# Antibody recognition of a pentapeptide repeat protein

The target is a pentapeptide repeat-containing protein from Sphingomonas sp. ID1715.

Target sequence: MALALGGKAARDEWSASRQGWITNGEPRVELESLAFSGEDLRGFDFSRCRFNHCEFKSCDLRDVDFSQSIFRDCDLSGSNIKGASFYLADLAHDKNVLVGLRFDQTTNMELN

Starting antibody Fv, with each chain numbered sequentially: VH: EVQLVESGGGLIQPGGSLRLSCAASGLTLSDYDMSWVRQAPGKGLEWVSVIYTDGDTDYADSVKGRFTISRDNSKNTLYLQMNSLRAEDTAVYYCARLHDEKYSWGQGTLVTVSS VL: DIQMTQSPSSLSASVGDRVTITCQASQDIFNYLNWYQQKPGKAPKLLIYDASKLQTGVPSRFSGSGSGTDFTFTISSLQPEDIATYYCQQVFISPMTFGQGTRLEIK

Computed backbone of the complex, before any changes:
Amino acid sequence: MALALGGKAARDEWSASRQGWITNGEPRVELESLAFSGEDLRGFDFSRCRFNHCEFKSCDLRDVDFSQSIFRDCDLSGSNIKGASFYLADLAHDKNVLVGLRFDQTTNMELN
Amino acid sequence: EVQLVESGGGLIQPGGSLRLSCAASGLTLSDYDMSWVRQAPGKGLEWVSVIYTDGDTDYADSVKGRFTISRDNSKNTLYLQMNSLRAEDTAVYYCARLHDEKYSWGQGTLVTVSS
Amino acid sequence: DIQMTQSPSSLSASVGDRVTITCQASQDIFNYLNWYQQKPGKAPKLLIYDASKLQTGVPSRFSGSGSGTDFTFTISSLQPEDIATYYCQQVFISPMTFGQGTRLEIK
């Protein structure tokens, strides 16, 4: 799986991989202890993922699709989430850290 | 031990310019969003400006077009260039950092804008 | 920007009293709220972070509670050295804005 971090090419490769998974009825993708901090992840399709102990510190998360994803003990501090979707995402885990976010009306925070 | 030390304050006439510095030790400034916060005499705390880790900036409306935040990573120093100063800019200026859900700041430097 | 509204703007209390200060955010900030003490001529000092977690070295008479939009700061038994202005600050969304402050005096 192309989890190469950062940039448009990495995003396109990951997103194409995701479409194949969705079409084949793959289970929710589990992502464990990954450190994305400081990465450009704009436009990534991270929908229907489970993030366990993952770091998204100071990331460019603009236009990322986190819809229906579950976050357990994840740190998103300092990230730019303008245009990102957390539609029906689960951010309720008490060890998640969501400080200093760049956020506006384009961010969908209609959580589960 | 993290320290943020502001300097460059002083007395200046309206319309003048001043550059504030914030020297950091115990941390690498470019790893954090860095802010300036000010407090006019007898008044509350007011956010002034931020520089993000990616180098983008933002300003309070009251200072837009007159103040410029910047940093010099080789000197681990944050700056606030203040132009076209007005009496209402009189305040103690603090540099500040968010880390691990905590907001920390230095002891401040006083800027007085008066004829 | 998130507006932070503190109440009351000032209050007087006697040594030994329980003191309560409230802070209301204009939108949900979860538990990402800090409380500061500022004495005259000094920089603000962090007392409480994450709405309820006590900063190292801060006396246990200070506490915080709340989540979402409504937060409370409490001094369980007021001491003479607690004369100060107290500020809340949200740290959820940049810019990290402050309440207008509460001046606390001893009767």
């Amino acid at each position: 799986m192309a989890l190469a971090l950062g940039g448009k090419a990495a995003r396109d490769e990951w997103s194409a991989s995701r479409q194949g998974w969705i079409t084949n009825g793959e289970p929710r993708v589990e992502l464990e202890s990954l450190a994305f901090s400081g990465e450009d992840l704009r436009g990534f399709d991270f929908s229907r993922c489970r993030f366990n102990h993952c770091e998204f510190k100071s990331c460019d998360l603009r236009d990322v699709d986190f819809s229906q994803s579950i976050f357990r003990d994840c740190d998103l501090s300092g990230s730019n989430i303008k245009g990102a979707s957390f539609y029906l995402a689960d951010l309720a885990h008490d060890k998640n850290v969501l400080v200093g976010l760049r956020f506006d009306q384009t961010t969908n925070m209609e959580l589960n | 031990e993290v320290q943020l030390v502001e300097s460059g304050g002083g007395l200046i006439q309206p319309g003048g310019s001043l550059r504030l510095s914030c020297a950091a030790s115990g941390l690498t400034l470019s790893d954090y969003d860095m802010s300036w916060v000010r407090q006019a005499p007898g008044k509350g705390l007011e956010w002034v400006s931020v520089i993000y880790t990616d180098g983008d900036t933002d300003y309070a409306d009251s200072v837009k077009g007159r103040f410029t935040i910047s940093r010099d990573n080789s000197k681990n120093t944050l700056y606030l260039q203040m132009n076209s100063l007005r009496a209402e800019d009189t305040a103690v200026y603090y540099c500040a950092r968010l880390h691990d859900e905590k907001y920390s700041w230095g002891q401040g430097t006083l800027v007085t804008v008066s004829s | 920007d998130i507006q932070m509204t503190q109440s009351p703007s000032s209050l007087s209390a006697s040594v030994g009293d329980r003191v309560t200060i409230t802070c209301q955010a204009s939108q949900d900030i979860f538990n990402y709220l800090n409380w500061y003490q500022q004495k005259p001529g000094k920089a603000p000092k962090l007392l409480i972070y994450d709405a309820s977690k006590l900063q190292t070295g801060v006396p246990s008479r200070f506490s915080g509670s709340g989540s979402g939009t409504d937060f409370t700061f409490t001094i369980s038994s007021l001491q003479p050295e607690d004369i100060a202005t107290y500020y809340c600050q949200q740290v959820f969304i940049s810019p990290m804005t402050f309440g207008q402050g509460t001046r606390l005096e001893i009767k």

All structures and effects on binding described here are computed, and none has been measured.

## CDR-L3 and the target loop around G100

In trial 1, light-chain F92V causes a large decrease in predicted affinity. The original phenylalanine in CDR-L3 lies against target L98 and L101, while its backbone hydrogen-bonds to the backbone of target G100 and L101. With valine, the complex cannot be modelled reliably. A short, branched side chain probably covers too little of this hydrophobic patch.

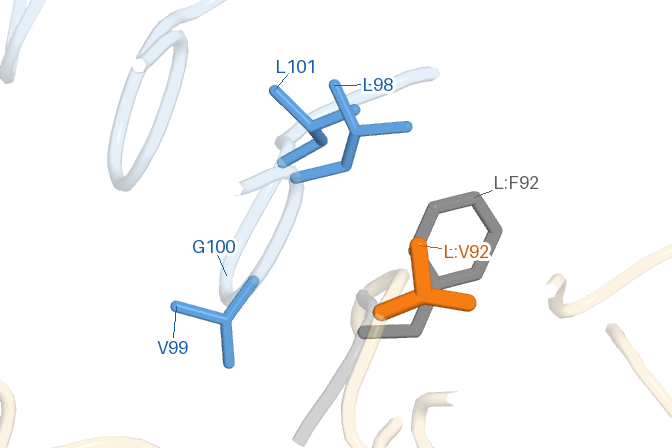
Light-chain F92V beside target L98, V99, G100 and L101, with the old side chain gray, the new one orange and target residues blue. In every panel, a dashed line is a polar contact in that particular model; the text goes by what most predictions agree on, which may be fewer bonds.

Trial 2 combines heavy-chain E101N with light-chain V91G and ranks lower than the starting design. The CDR-H3 glutamate rests on target V97 and V99, whereas asparagine reaches only V99. Glycine keeps the backbone hydrogen bond to target G100. Elsewhere, heavy-chain L98 leaves target V99, and heavy-chain D56 loses its salt bridge to target R102. The interface appears to loosen, though either substitution could be responsible.

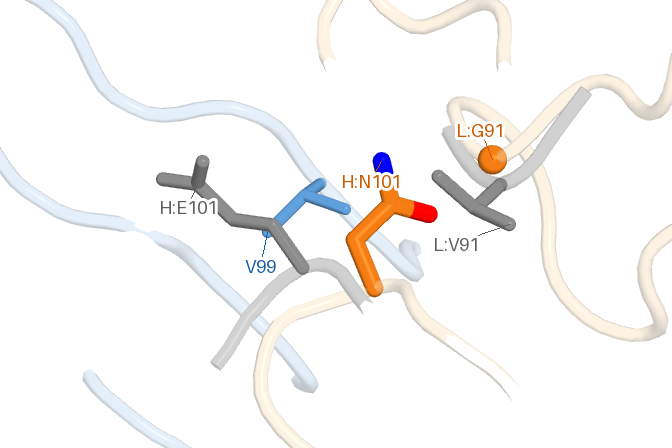
Heavy-chain E101N and light-chain V91G near target V99, with the old binder superimposed on the new pose.

## CDR-H2 and CDR-L3 at target R102 and F103

Heavy-chain Y52Q and L98F, paired in trial 3, are expected to hurt binding greatly. In the starting design, the tyrosine lies against target R102 and the leucine against target V99; the variant has no dependable placement. Losing an aromatic face beside the arginine and crowding the valine are both plausible causes.

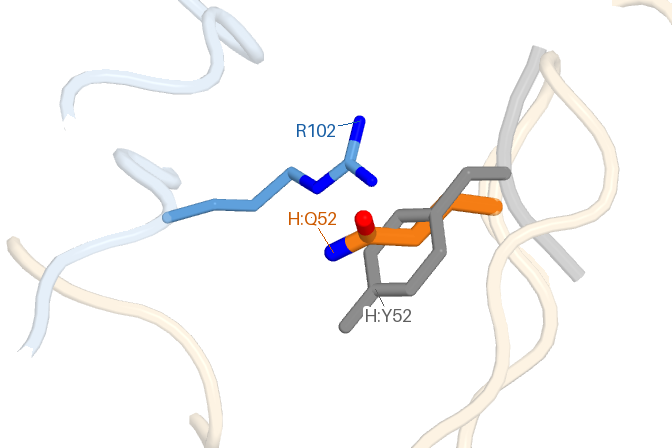
Heavy-chain Y52Q with target R102.

Trial 4 makes light-chain I93P, and predicted affinity decreases. Isoleucine contacts the ring of target F103, but the proline variant gives no trustworthy structure. Proline has little reach and restricts the backbone, which may disturb the hydrogen bonds that neighboring light-chain F92 and S94 make with the target's main chain.

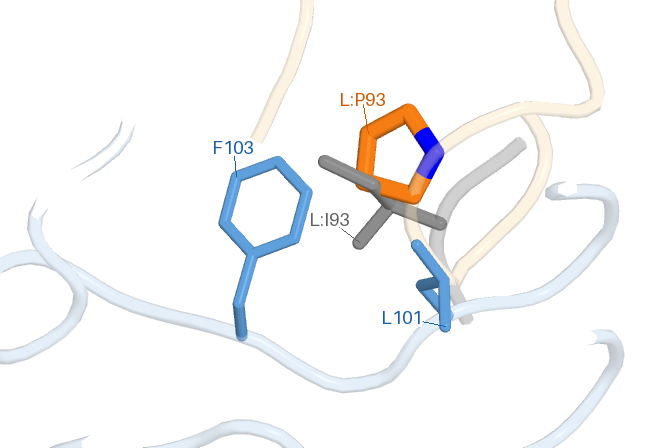
Light-chain I93P beside target L101 and F103.

Trial 5 tests heavy-chain Y52S alone, and it ranks far lower. The contact between tyrosine and target R102 gives way to an uncertain binding arrangement. An aromatic ring offers a broad surface for arginine's long chain and flat charged group, which serine cannot supply. Loss of the ring could therefore account for trial 3 as well.

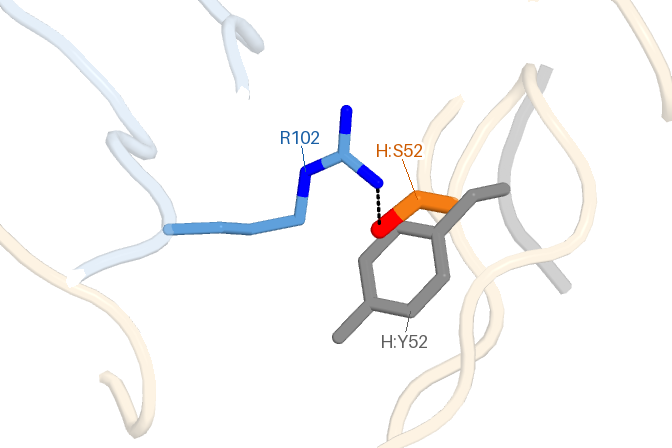
Heavy-chain Y52S with target R102.

With light-chain I93M in trial 6, predicted affinity increases. Methionine contacts target F103 just as isoleucine does, and the salt bridge from heavy-chain D56 to target R102 disappears, so the contacts alone do not explain the gain. A flexible, sulfur-containing chain may fit the aromatic ring more closely. I93M is carried forward into the best design so far.

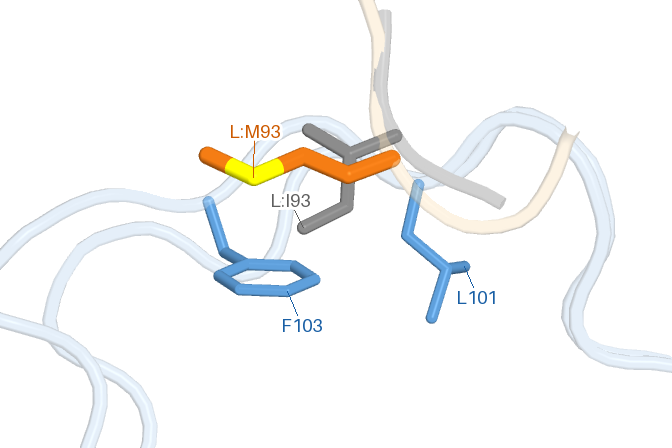
Light-chain I93M beside target L101 and F103.

Trial 7 joins heavy-chain D54T to light-chain F92Y, a pair expected to hurt severely. Before the change, the aspartate forms a salt bridge with target R102, and the phenylalanine touches target L98, L101 and now F103. Afterward, no reliable complex emerges. Threonine removes a complementary charge and tyrosine brings a hydroxyl to a nonpolar patch; either might be costly.

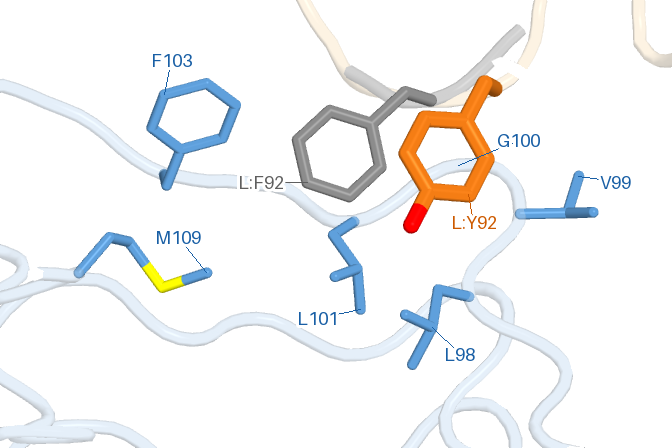
Light-chain F92Y among target L98, V99, G100, L101, F103 and M109.

Heavy-chain D54E and light-chain F92R, in trial 8, rank far below the best design so far. The variant's position on the target is too uncertain to tell whether the old contacts survive. Glutamate preserves the charge that pairs with target R102, although at a longer reach, while arginine puts a charge among target L98, L101 and F103. The latter seems the harsher change, but their effects are not separated.

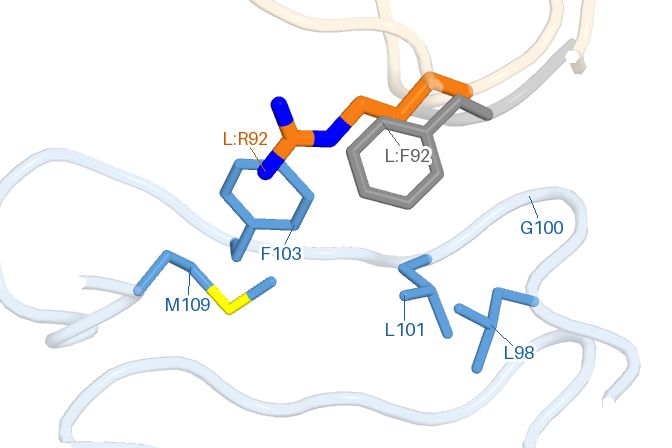
Light-chain F92R near target L98, G100, L101, F103 and M109, with the variant superimposed on the earlier design's pose.

## CDR-L1, CDR-L3 and CDR-H3 along the target loop

Light-chain Y32T leaves predicted affinity essentially unchanged in trial 9. The CDR-L1 tyrosine hydrogen-bonds to the backbone of target N96 and L98 and covers target V97, L98 and V99. Threonine retains only the packing against L98 and V99, and light-chain S94 also loses its backbone bond to target L101. Possibly in compensation, light-chain V91 meets target V99 and heavy-chain D56 regains target R102. Tyrosine stays.

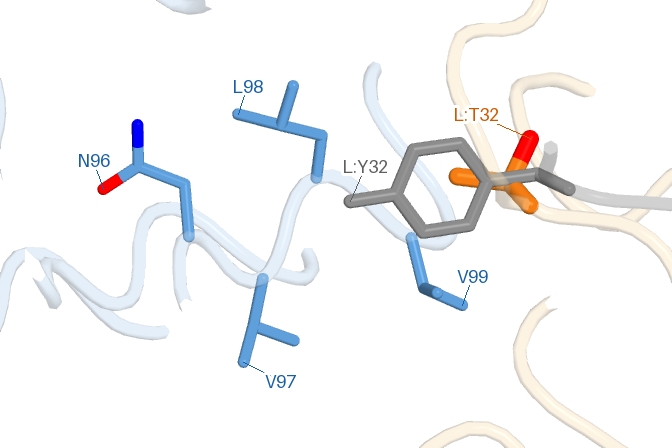
Light-chain Y32T beside target N96, V97, L98 and V99.

In trial 10, heavy-chain L98M with light-chain F92L ranks much lower. Methionine only grazes target V99, where the original leucine sits firmly. The new light-chain leucine keeps the backbone hydrogen bonds and the contact with target L98, but loses the packing against target L101 and F103. Heavy-chain D56 recovers its salt bridge without offsetting the loss. Both substitutions thin the hydrophobic contact, so both may contribute.

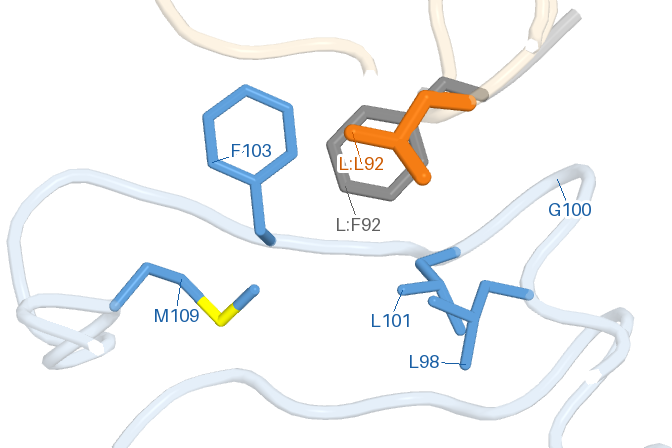
Light-chain F92L among target L98, G100, L101, F103 and M109.

Trial 11 introduces heavy-chain E101S and light-chain N31K, which together are expected to help. Serine scarcely reaches target V99, against which the glutamate rests. The asparagine has no persistent partner, whereas lysine hydrogen-bonds to the backbone of target D94. The gain could come from this bond, from removing a charge beside a nonpolar residue, or from both. The two substitutions enter the best design so far.

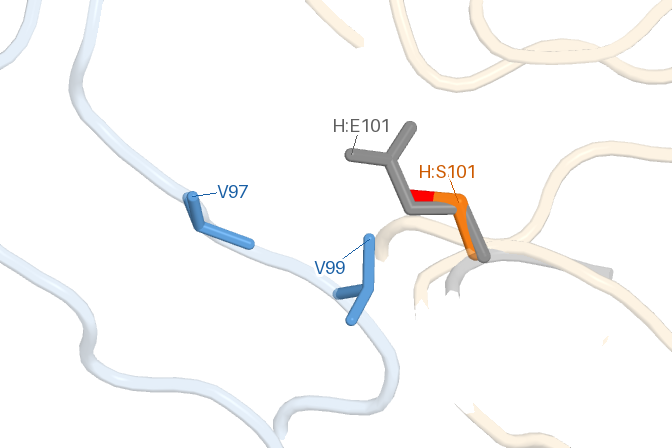
Heavy-chain E101S near target V97 and V99.

## CDR-H2 at target K82

Trial 12, heavy-chain D58E with H99Q, ranks about level with the best design so far. The aspartate makes no lasting contact, but the longer glutamate forms a salt bridge with target K82. Neither histidine nor glutamine at heavy-chain 99 engages the target steadily, and light-chain M96 loses contact with target G100. The new charge pair brings no net benefit here, and neither substitution is kept.

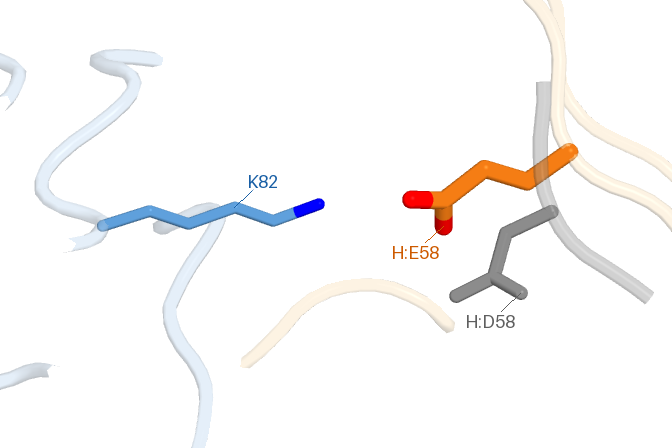
Heavy-chain D58E with target K82.

When trial 13 pairs heavy-chain D58E with light-chain P95E, predicted affinity increases. The heavy-chain glutamate again reaches target K82, and light-chain M96 again leaves target G100. Neither residue at light-chain 95 holds a steady contact, but adjacent S94 now lies against target G100 and adds a hydrogen bond to the backbone of target L101. Removing proline may let CDR-L3 settle more closely, although P95E is not tested alone. Both substitutions are carried forward.

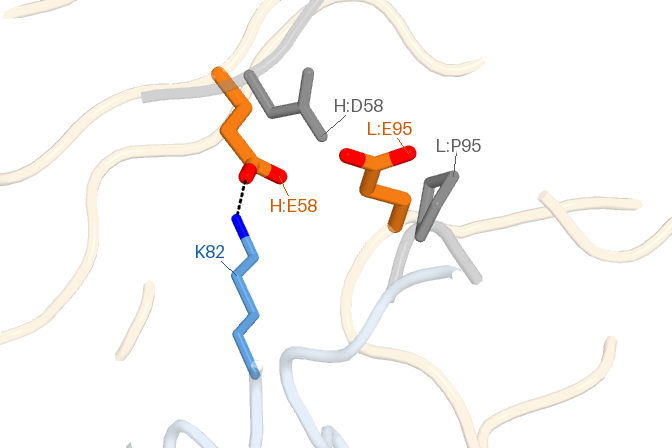
Heavy-chain D58E and light-chain P95E, shown with target K82.

## Side chains around target R102, V99 and G100

Heavy-chain D56V, in trial 14, is expected neither to help nor to hurt appreciably. The aspartate's salt bridge with target R102, present in the best design so far, is replaced by a glancing contact. This bridge comes and goes between models and may add little while heavy-chain D54 pairs with the same arginine. Aspartate is retained.

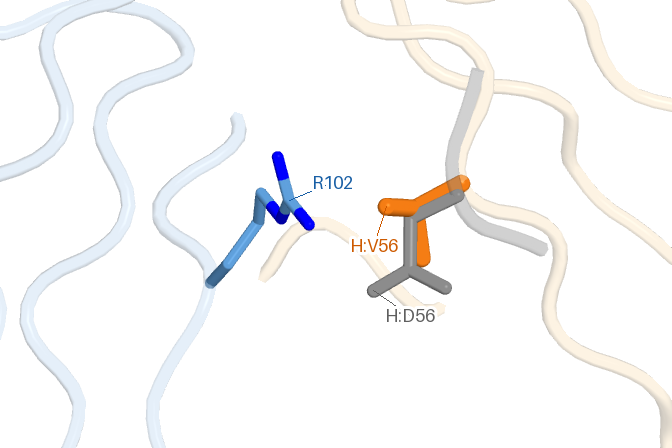
Heavy-chain D56V with target R102.

Predicted affinity holds steady in trial 15 with light-chain V91T. Both residues hydrogen-bond through their backbone to the backbone of target G100. Threonine has nearly valine's shape, which may explain why it is tolerated, whereas the glycine in the lower-ranking pair of trial 2 lacks that bulk. Valine remains in place.

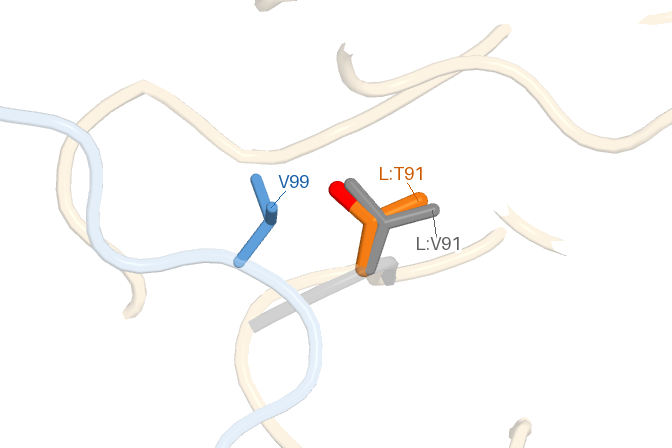
Light-chain V91T beside target V99.

Trial 16 combines heavy-chain Y52W and light-chain Y32A, with little change in rank. Tryptophan preserves the aromatic contact with target R102. Alanine gives up tyrosine's hydrogen bonds and only brushes target L98 and V99. The salt bridge to target K82 also goes, as do the hydrogen bonds from light-chain K31 to target D94 and the extra one from light-chain S94 to target L101. New packing may compensate: heavy-chain D56 against target R102, and light-chain F30 and V91 against target M109 and V99, respectively. The pair is not adopted.

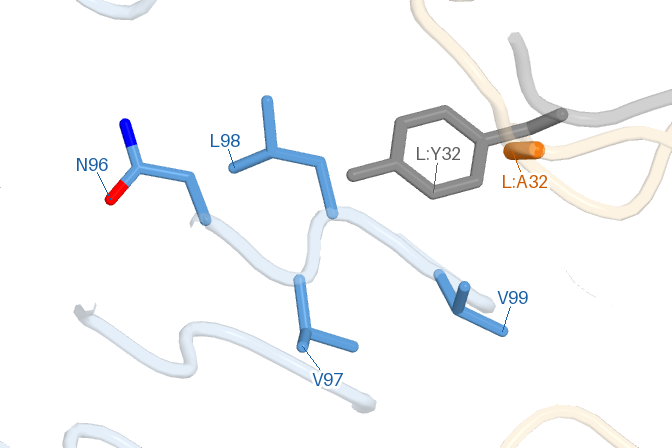
Light-chain Y32A beside target N96, V97, L98 and V99.

Heavy-chain D33F and T53S, in trial 17, make no clear difference to predicted affinity. Phenylalanine in CDR-H1 settles against target G78 and G100, which aspartate hardly reaches, while serine, like threonine, only skims target S58. Light-chain F30 loses contact with target L98, perhaps cancelling the added packing. Neither substitution is carried forward.

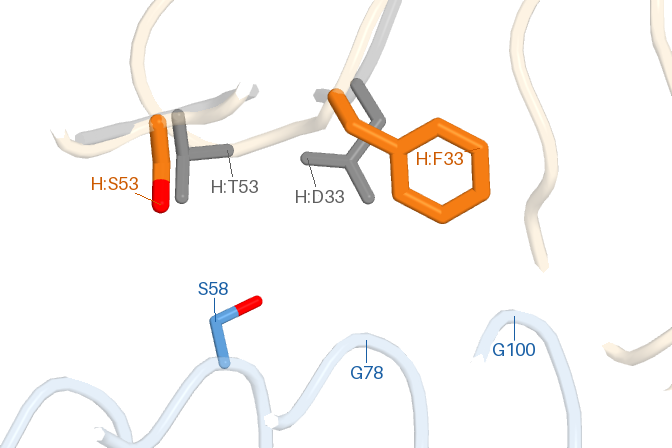
Heavy-chain D33F and T53S near target S58, G78 and G100.

## The interface as a whole

The best design overall comes from trial 13. It carries heavy-chain D58E and E101S with light-chain N31K, I93M and P95E, and it ranks far higher than the start, with a confidently modelled interface.

Final sequence: VH: EVQLVESGGGLIQPGGSLRLSCAASGLTLSDYDMSWVRQAPGKGLEWVSVIYTDGDTEYADSVKGRFTISRDNSKNTLYLQMNSLRAEDTAVYYCARLHDSKYSWGQGTLVTVSS VL: DIQMTQSPSSLSASVGDRVTITCQASQDIFKYLNWYQQKPGKAPKLLIYDASKLQTGVPSRFSGSGSGTDFTFTISSLQPEDIATYYCQQVFMSEMTFGQGTRLEIK

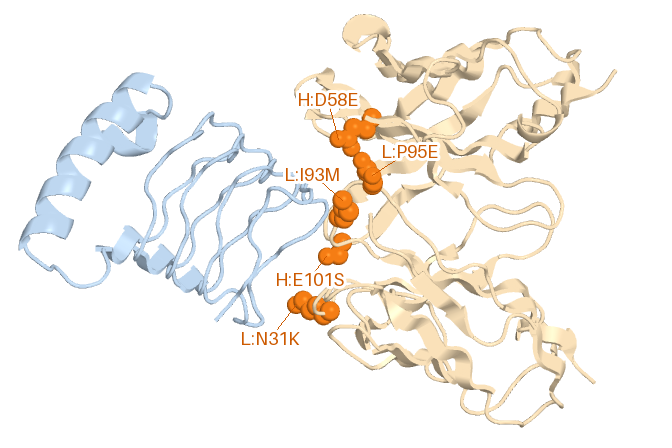
The whole final complex, with the target pale blue, the binder pale orange and side chains that differ from the start shown as orange spheres.

The predictions favor a binder whose CDR-L3 pairs with the backbone of target G100 and L101 through light-chain 91, 92 and 94, while presenting nonpolar side chains to target L98, L101 and F103. Phenylalanine is preferred at light-chain 92: every variant replacing it ranks far lower, although only valine is tested alone. At light-chain 93, methionine is favored over isoleucine, and proline is best avoided.

Target R102 appears to want an aromatic ring at heavy-chain 52, either tyrosine or possibly tryptophan, rather than a smaller polar residue. Aspartate at heavy-chain 54 and leucine at heavy-chain 98, the latter facing target V99, are prudent to keep, though their replacements always accompany other suspect substitutions. Heavy-chain 56 and light-chain 32 are more forgiving than their contacts suggest, and light-chain 91 accepts valine or threonine.

At the margins, the predictions favor two pairs whose members are not tested singly: light-chain K31, reaching the backbone of target D94, with a small serine at heavy-chain 101; and heavy-chain E58, reaching target K82, with glutamate in place of proline at light-chain 95. Above all, they favor keeping the aromatic contacts at light-chain 92 and heavy-chain 52 intact.